# Designing a minibinder against a bacterial PLD phosphodiesterase domain-containing protein

The target is a bacterial PLD phosphodiesterase domain-containing protein.

Target sequence: MYKPESLIIDNNKLRLFEELNNILKEQTSLDVASAYFNIRGFQLIKDSLSGAERFRLLIGTSPQIDEKKPDIFQPEELYKRKFREDLEEEDFEKDKKEAVVSLIELFKNPKWEIKLYDKGFLHGKAYIFDKLAIIGSSNFTYSGFTSNTELNAVLDEAYARYIKDEWFERFWKEARDFKSEGK

Starting binder: SEEIDILKKLIVKKFNEVVKKDPDDKKKFEKKLDKILNEKDKSEEEQLDDQEDFVNEMKEHAKDLIVDGYTDFISNFILQAIKLYKDLIKEES

Structure prediction before any mutation:
């Protein structure tokens, strides 16, 4: 069974998307909790997900976009916009059609689900397989997978099963489906 | 071209989750979305500003209907989808 060479995935020594793709070669179910999602992040693991039997993405609450903290958020919003512009400029010319195809596939594939948890404050960031889990700071985004300074820990099967059954499923059952509404 | 049509339909579907069912409000925002998607006589920076302004206006309209976390996610998704749509149209021209 593939396992990351380190217990820490920080996008410096080990990059998260590479480890996810390696694990997905052997493990066919992936449950994800994240505060954000973008298409470029999805593209990094989409080919590996095509072979998977199940992919579930649980989107939680992001405090960084809370409009109730304007003084803190004004500088943060400019910072986020600048990073988004820089990130998107890196790949514009090569992958635009592929990004659109990826988005369409995401919405058409019944094995790939996205839900939004809106019944409480949910911050967890987790990548849960049957035999291991990765938890930490990385969102389901291009920068969280590749280049942001992150700290993620690799946990064994006992923890993966516990997080899935006792944490993830509880929120997943109450979350709102993103893909099917607005057909 | 088929991908362009599908992407536009997806944008409209997600947009309709955010907008009130009042026919006048829906029509108003549909006209603004169509204007944004077809905008071409401005700089890319001006078009991006208009896209962000549109999405922010949509968010303010929707606050009574959905919680802040859901509104933020939908808004970011719509903005990313609009940008992809505009880039694909530009490549085909």
């Amino acid at each position: 069974m593939y396992k990351p060479e380190s217990l820490i995935i920080d996008n410096n020594k080990l990059r998260l998307f590479e480890e996810l793709n390696n694990i997905l070669k052997e493990q066919t179910s992936l449950d994800v909790a994240s505060a954000y999602f973008n298409i470029r992040g999805f593209q990094l693991i989409k080919d590996s997900l095509s072979g998977a039997e199940r992919f579930r993405l649980l989107i939680g609450t992001s405090p960084q976009i809370d409009e109730k903290k304007p003084d803190i958020f004004q500088p943060e919003e400019l910072y986020k916009r600048k990073f988004r512009e820089d990130l998107e400029e890196e790949d514009f010319e090569k992958d635009k059609k592929e990004a659109v195809v990826s988005l369409i596939e995401l919405f058409k594939n019944p094995k790939w689900e996205i839900k939004l948890y809106d019944k409480g404050f949910l911050h967890g960031k987790a990548y849960i397989f049957d035999k291991l889990a990765i938890i930490g700071s990385s969102n389901f985004t291009y920068s969280g997978f590749t280049s942001n300074t992150e700290l993620n820990a690799v946990l064994d099967e006992a923890y993966a099963r516990y997080i899935k059954d006792e944490w993830f499923e509880r929120f997943w059952k109450e979350a709102r489906d993103f893909k099917s509404e607005g057909k | 071209s088929e991908e362009i049509d599908i992407l536009k339909k997806l944008i409209v579907k997600k947009f309709n989750e955010v907008v009130k069912k009042d026919p006048d409000d829906k029509k108003k925002f549909e006209k603004k979305l169509d204007k944004i998607l077809n905008e071409k006589d401005k700089s890319e920076e001006e078009q991006l500003d208009d896209q962000e302004d549109f999405v922010n206006e949509m968010k303010e309209h929707a606050k009574d209907l959905i919680v802040d976390g859901y509104t933020d996610f939908i808004s970011n998704f719509i903005l990313q989808a609009i940008k992809l749509y505009k880039d694909l149209i530009k490549e085909e021209s």

All structures and binding outcomes here come from computation, not measurement.

## Helix 1 and the target's C-terminal loop

Step 1, the binder swap E17S, is predicted to leave binding about the same. In helix 1, E17 lies against the target's like-charged E181 and hydrogen-bonds to its G182 backbone. Serine only grazes both, so relief from repulsion may offset the lost bond. The starting binder remains the parent sequence, the best design so far, on which each step builds.

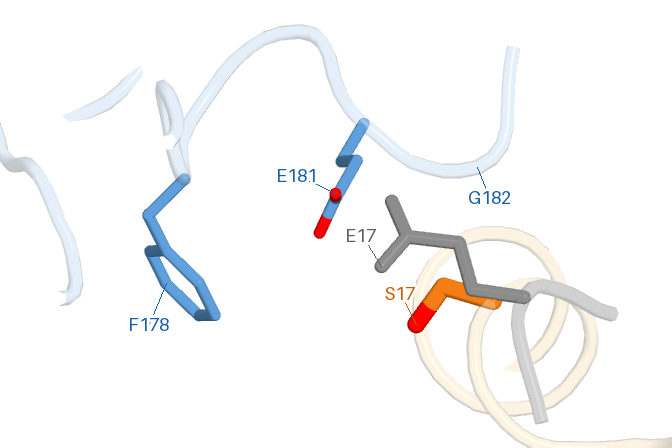
E17S beside target F178, E181 and G182, with the old side chain gray, the new one orange and target residues blue. The close-ups each come from a single predicted structure, whose polar contacts are dashed; the description keeps to bonds found in a majority of the models.

Step 2, L7R+E17Q, is predicted to diminish binding greatly and is discarded. The variant cannot be placed reliably on the target. Binder L7 normally meets target V100, where a charged arginine plausibly fits poorly, but neither swap is tested alone.

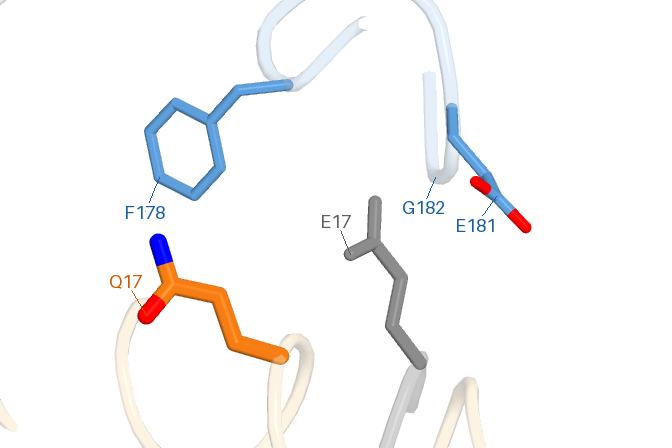
E17Q, overlaid on the parent's pose, near target F178, E181 and G182.

## Helix 4 and the preceding loop

In step 3, Q80F+D87E is predicted to be harmless but no real help, so the parent sequence stays. Binder Q80 hydrogen-bonds to the backbone of target F37 and I39; phenylalanine trades those bonds for nonpolar contact with target I39 and L87. Either acid at binder position 87 reaches target K96.

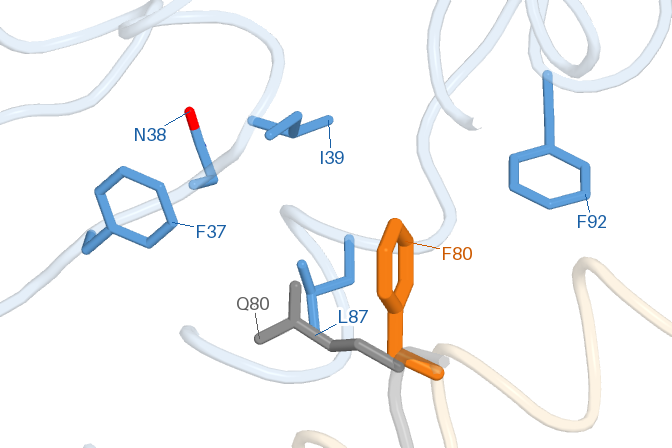
Q80F among target F37, N38, I39, L87 and F92.

Step 4, Q80L, is predicted to boost binding. Leucine also gives up the backbone bonds, resting instead against target L87 and E90. Those bonds therefore seem dispensable, perhaps because a nonpolar side chain costs less to remove from water. Q80L enters the parent sequence.

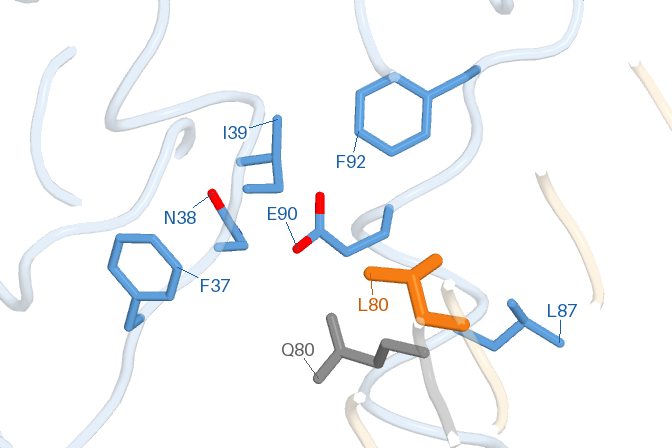
Q80L among target F37, N38, I39, L87, E90 and F92.

Step 5 tries V67M+I74V, which is predicted to be harmful and is dropped. Loop position 67 leaves target D118 and forms a backbone hydrogen bond to target Q64. Position 74 still meets target F178, though the smaller valine may cover it less well. New salt bridges appear elsewhere, so the contacts give no clear explanation.

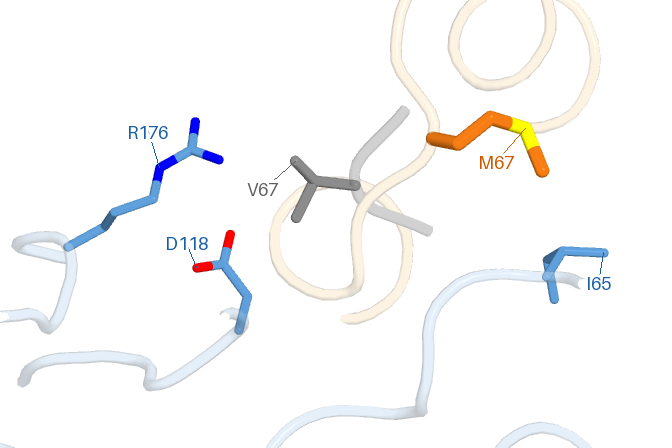
V67M near target I65, D118 and R176.

## Helices 1, 3 and 4 against the target's helices

For step 6, E17D+L84F is predicted to be very harmful, leaving the parent sequence unchanged. No dependable binding arrangement emerges. Position 17 keeps its charge, while binder L84 normally nestles against target F92 and V100. A rigid ring might crowd that spot, though the pairing leaves the cause open.

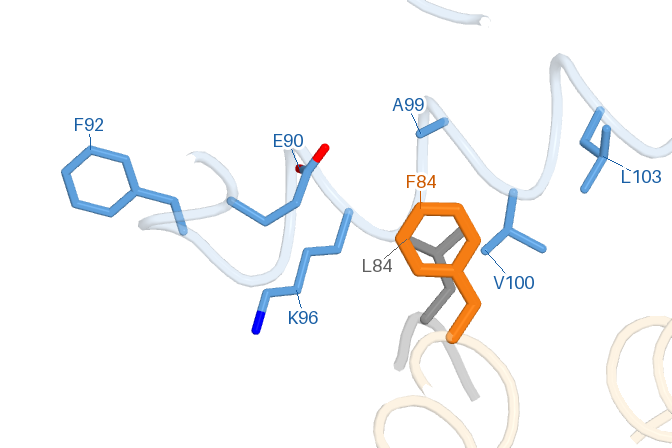
L84F amid target E90, F92, K96, A99, V100 and L103.

Step 7, K14A+I89A, is predicted to diminish binding sharply and is set aside. The modelled complex is too uncertain to read. In the parent, binder K14 lies on target F107 and F178 and hydrogen-bonds to the latter's backbone, whereas binder I89 has no lasting target contact. That makes K14A the likelier cause.

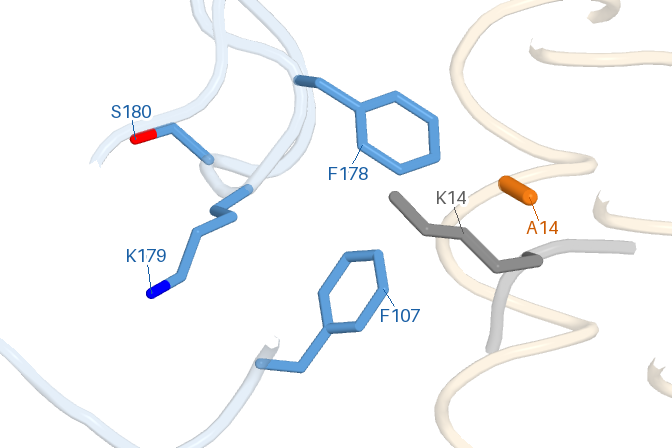
K14A beside target F107, F178, K179 and S180.

The pair in step 8, E52D+F77M, is predicted to be very harmful and is not kept. Its position on the target is unresolved. In the parent, E52 of helix 3 forms a salt bridge with target R84, and F77 of helix 4 sits against target L103, F107 and F178. Shortening the acid or losing the ring could each be responsible.

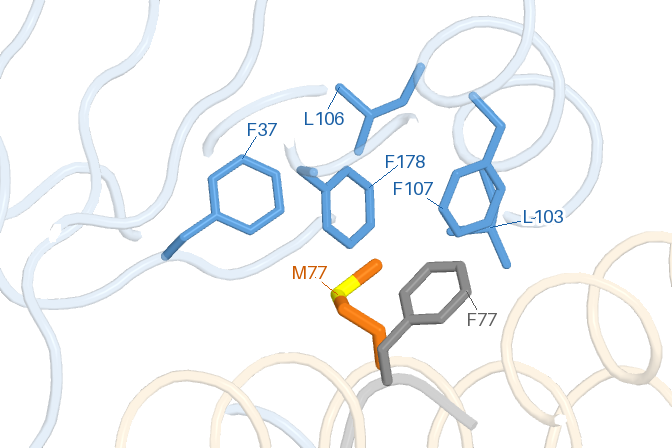
F77M among target F37, L103, L106, F107 and F178.

Step 9, E17D+L80Y, is predicted to be helpful, and both swaps join the parent sequence. Tyrosine contacts target I39, F92 and E93 and hydrogen-bonds to E93, suggesting that a ring with a polar tip suits this mixed surface. Binder D17 scarcely reaches target E181, possibly easing repulsion, and binder L48 gains contact with target L87 and E88. Neither swap can take sole credit.

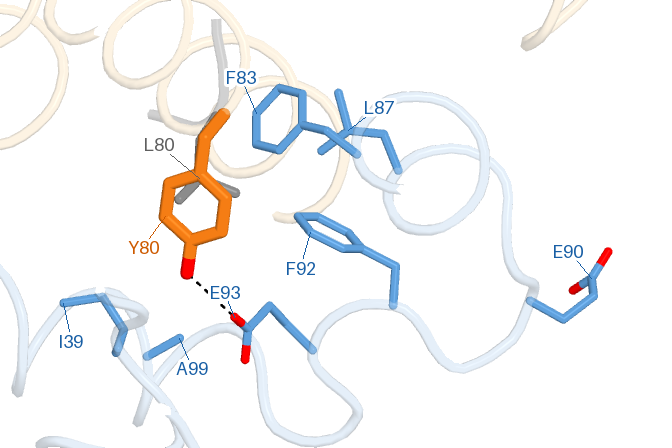
L80Y with nearby target residues including I39, L87, E90, F92 and E93.

## Around target L103, F107 and F178

In step 10, D68Y+F77L is predicted to diminish binding, so the parent sequence stands. Binder D68 only brushes target Q64, and tyrosine there finds no stable partner. L77 keeps the phenylalanine's partners and adds target I39, but binder L7 and Y70 lose target V100 and R176, respectively. Leucine may touch the same aromatic residues without fitting them as well as a ring.

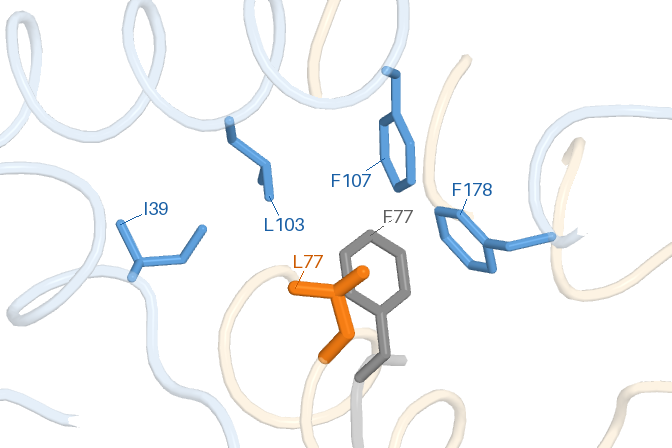
F77L against target I39, L103, F107 and F178.

Step 11 makes two helix 1 swaps, I6V+L10H, and is predicted to be harmful. Position 6 keeps target I104, while position 10 keeps target F107 but loses L103. A smaller valine and a more polar histidine probably cover this hydrophobic surface less well. Neither is retained.

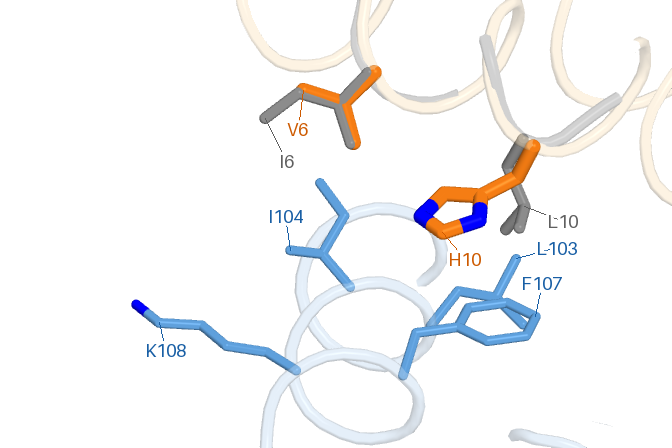
L10H and I6V facing target L103, I104, F107 and K108.

Step 12, Y80W+K83G, is predicted to diminish binding and is dropped. Tryptophan keeps target I39 and reaches L103, but loses F92 and the hydrogen bond to E93. Glycine gives up the lysine's contacts with target L87 and F92, including a bond to the L87 backbone, and may loosen helix 4. The binder also shifts, pulling its L48 away from target R84 and L87.

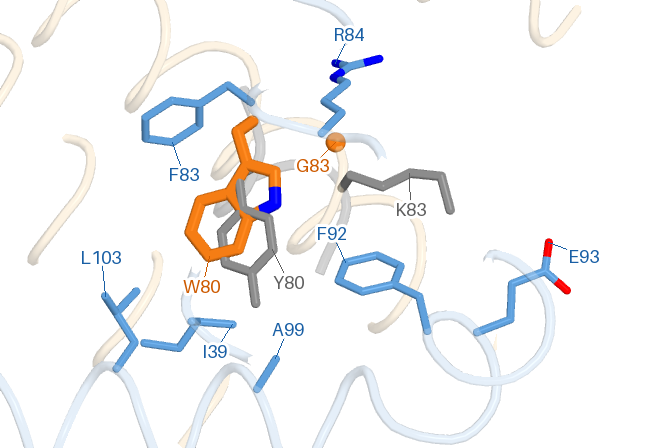
Y80W and K83G near target residues including I39, F92, E93 and L103.

In step 13, F77I alone is predicted to be very harmful, and F77 stays. With isoleucine replacing the ring that lies against target L103, F107 and F178, no trustworthy complex emerges. Hydrophobicity is apparently insufficient: a flat aromatic shape seems to matter, consistent with the methionine and leucine variants.

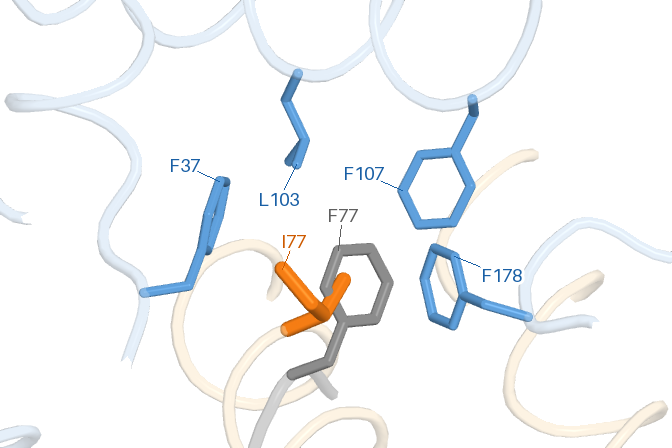
F77I among target F37, L103, F107 and F178.

Step 14 tests K14A by itself, and the swap is predicted to diminish binding greatly. Alanine loses target F107 and F178 along with the backbone hydrogen bond. Lysine probably serves twice, its hydrocarbon stem covering the rings while its amine donates the bond. This loss could suffice to explain step 7, and K14 stays.

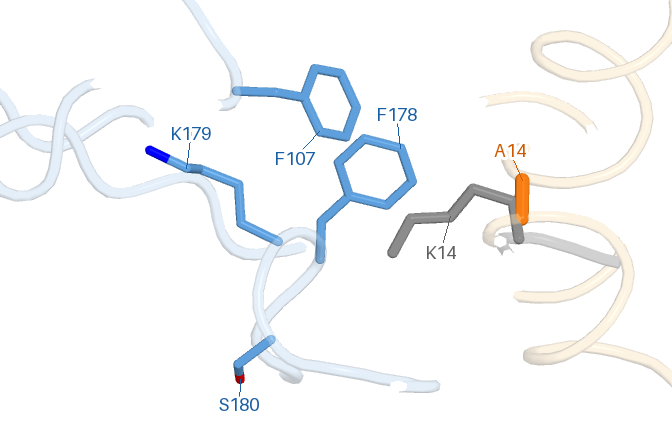
K14A facing target F107, F178, K179 and S180.

## The binder loop and the start of helix 4

Step 15, K63E+D68T, is predicted to boost binding, and both loop swaps enter the parent sequence. Neither residue at position 63 holds a target contact, and position 68 goes from grazing target Q64 to grazing D118 and R176. Such faint contacts do not explain the gain.

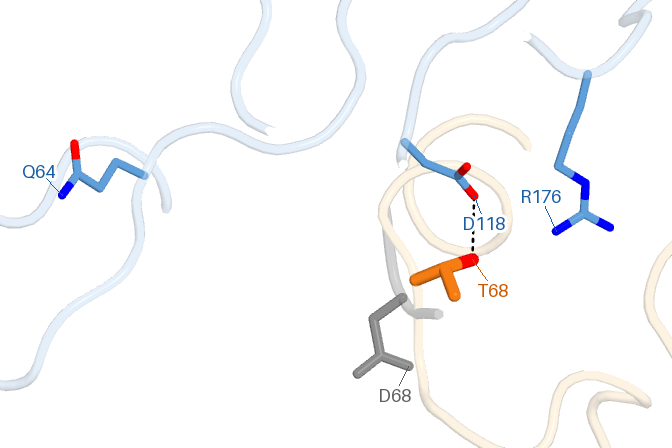
D68T near target Q64, D118 and R176.

In step 16, I6D+Y70G is predicted to be harmful and is not adopted. Aspartate keeps target I104 and adds a salt bridge to K108, but glycine gives up nearly all the tyrosine's contact with target L116 and R176. Binder D64 and D87 also lose salt bridges to target R176 and K96. These losses plausibly outweigh the new bridge.

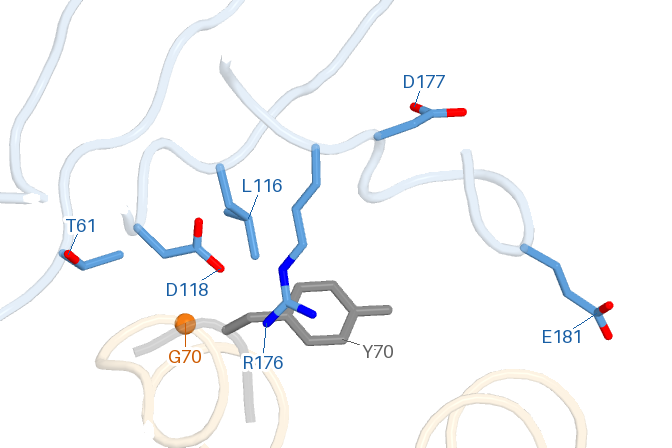
Y70G beside target T61, L116, D118, R176, D177 and E181.

## The whole interface

The best design is the parent sequence from step 15. It carries E17D+K63E+D68T+Q80Y, a combination predicted to boost binding greatly over the start.

Final binder: SEEIDILKKLIVKKFNDVVKKDPDDKKKFEKKLDKILNEKDKSEEEQLDDQEDFVNEMKEHAEDLIVTGYTDFISNFILYAIKLYKDLIKEES

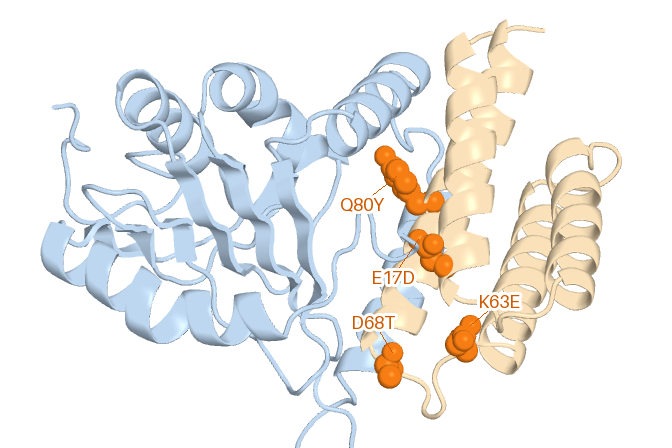
The final complex, with the target pale blue, the binder pale orange and side chains that differ from the start as orange spheres.

The predictions favor a binder that covers target L103, F107 and F178 with an aromatic F77 and a long, hydrogen-bonding K14, the two residues whose importance single swaps show most clearly. Paired swaps suggest keeping the binder's nonpolar I6, L7, L10, I74 and L84, and its Y70 ring against target L116 and R176.

At binder position 80, leucine is favored over glutamine, and tyrosine, in company with D17, fares best. Around this core, the preferred design keeps K83 against target L87 and F92, and acids at 49, 52, 64 and 87 paired with target R84, R176 and K96. The predictions disfavor replacing the ring at 77 or trimming K14 and, less certainly, putting polar residues at 7 or 10, extra bulk at 84, or glycine at 70 or 83.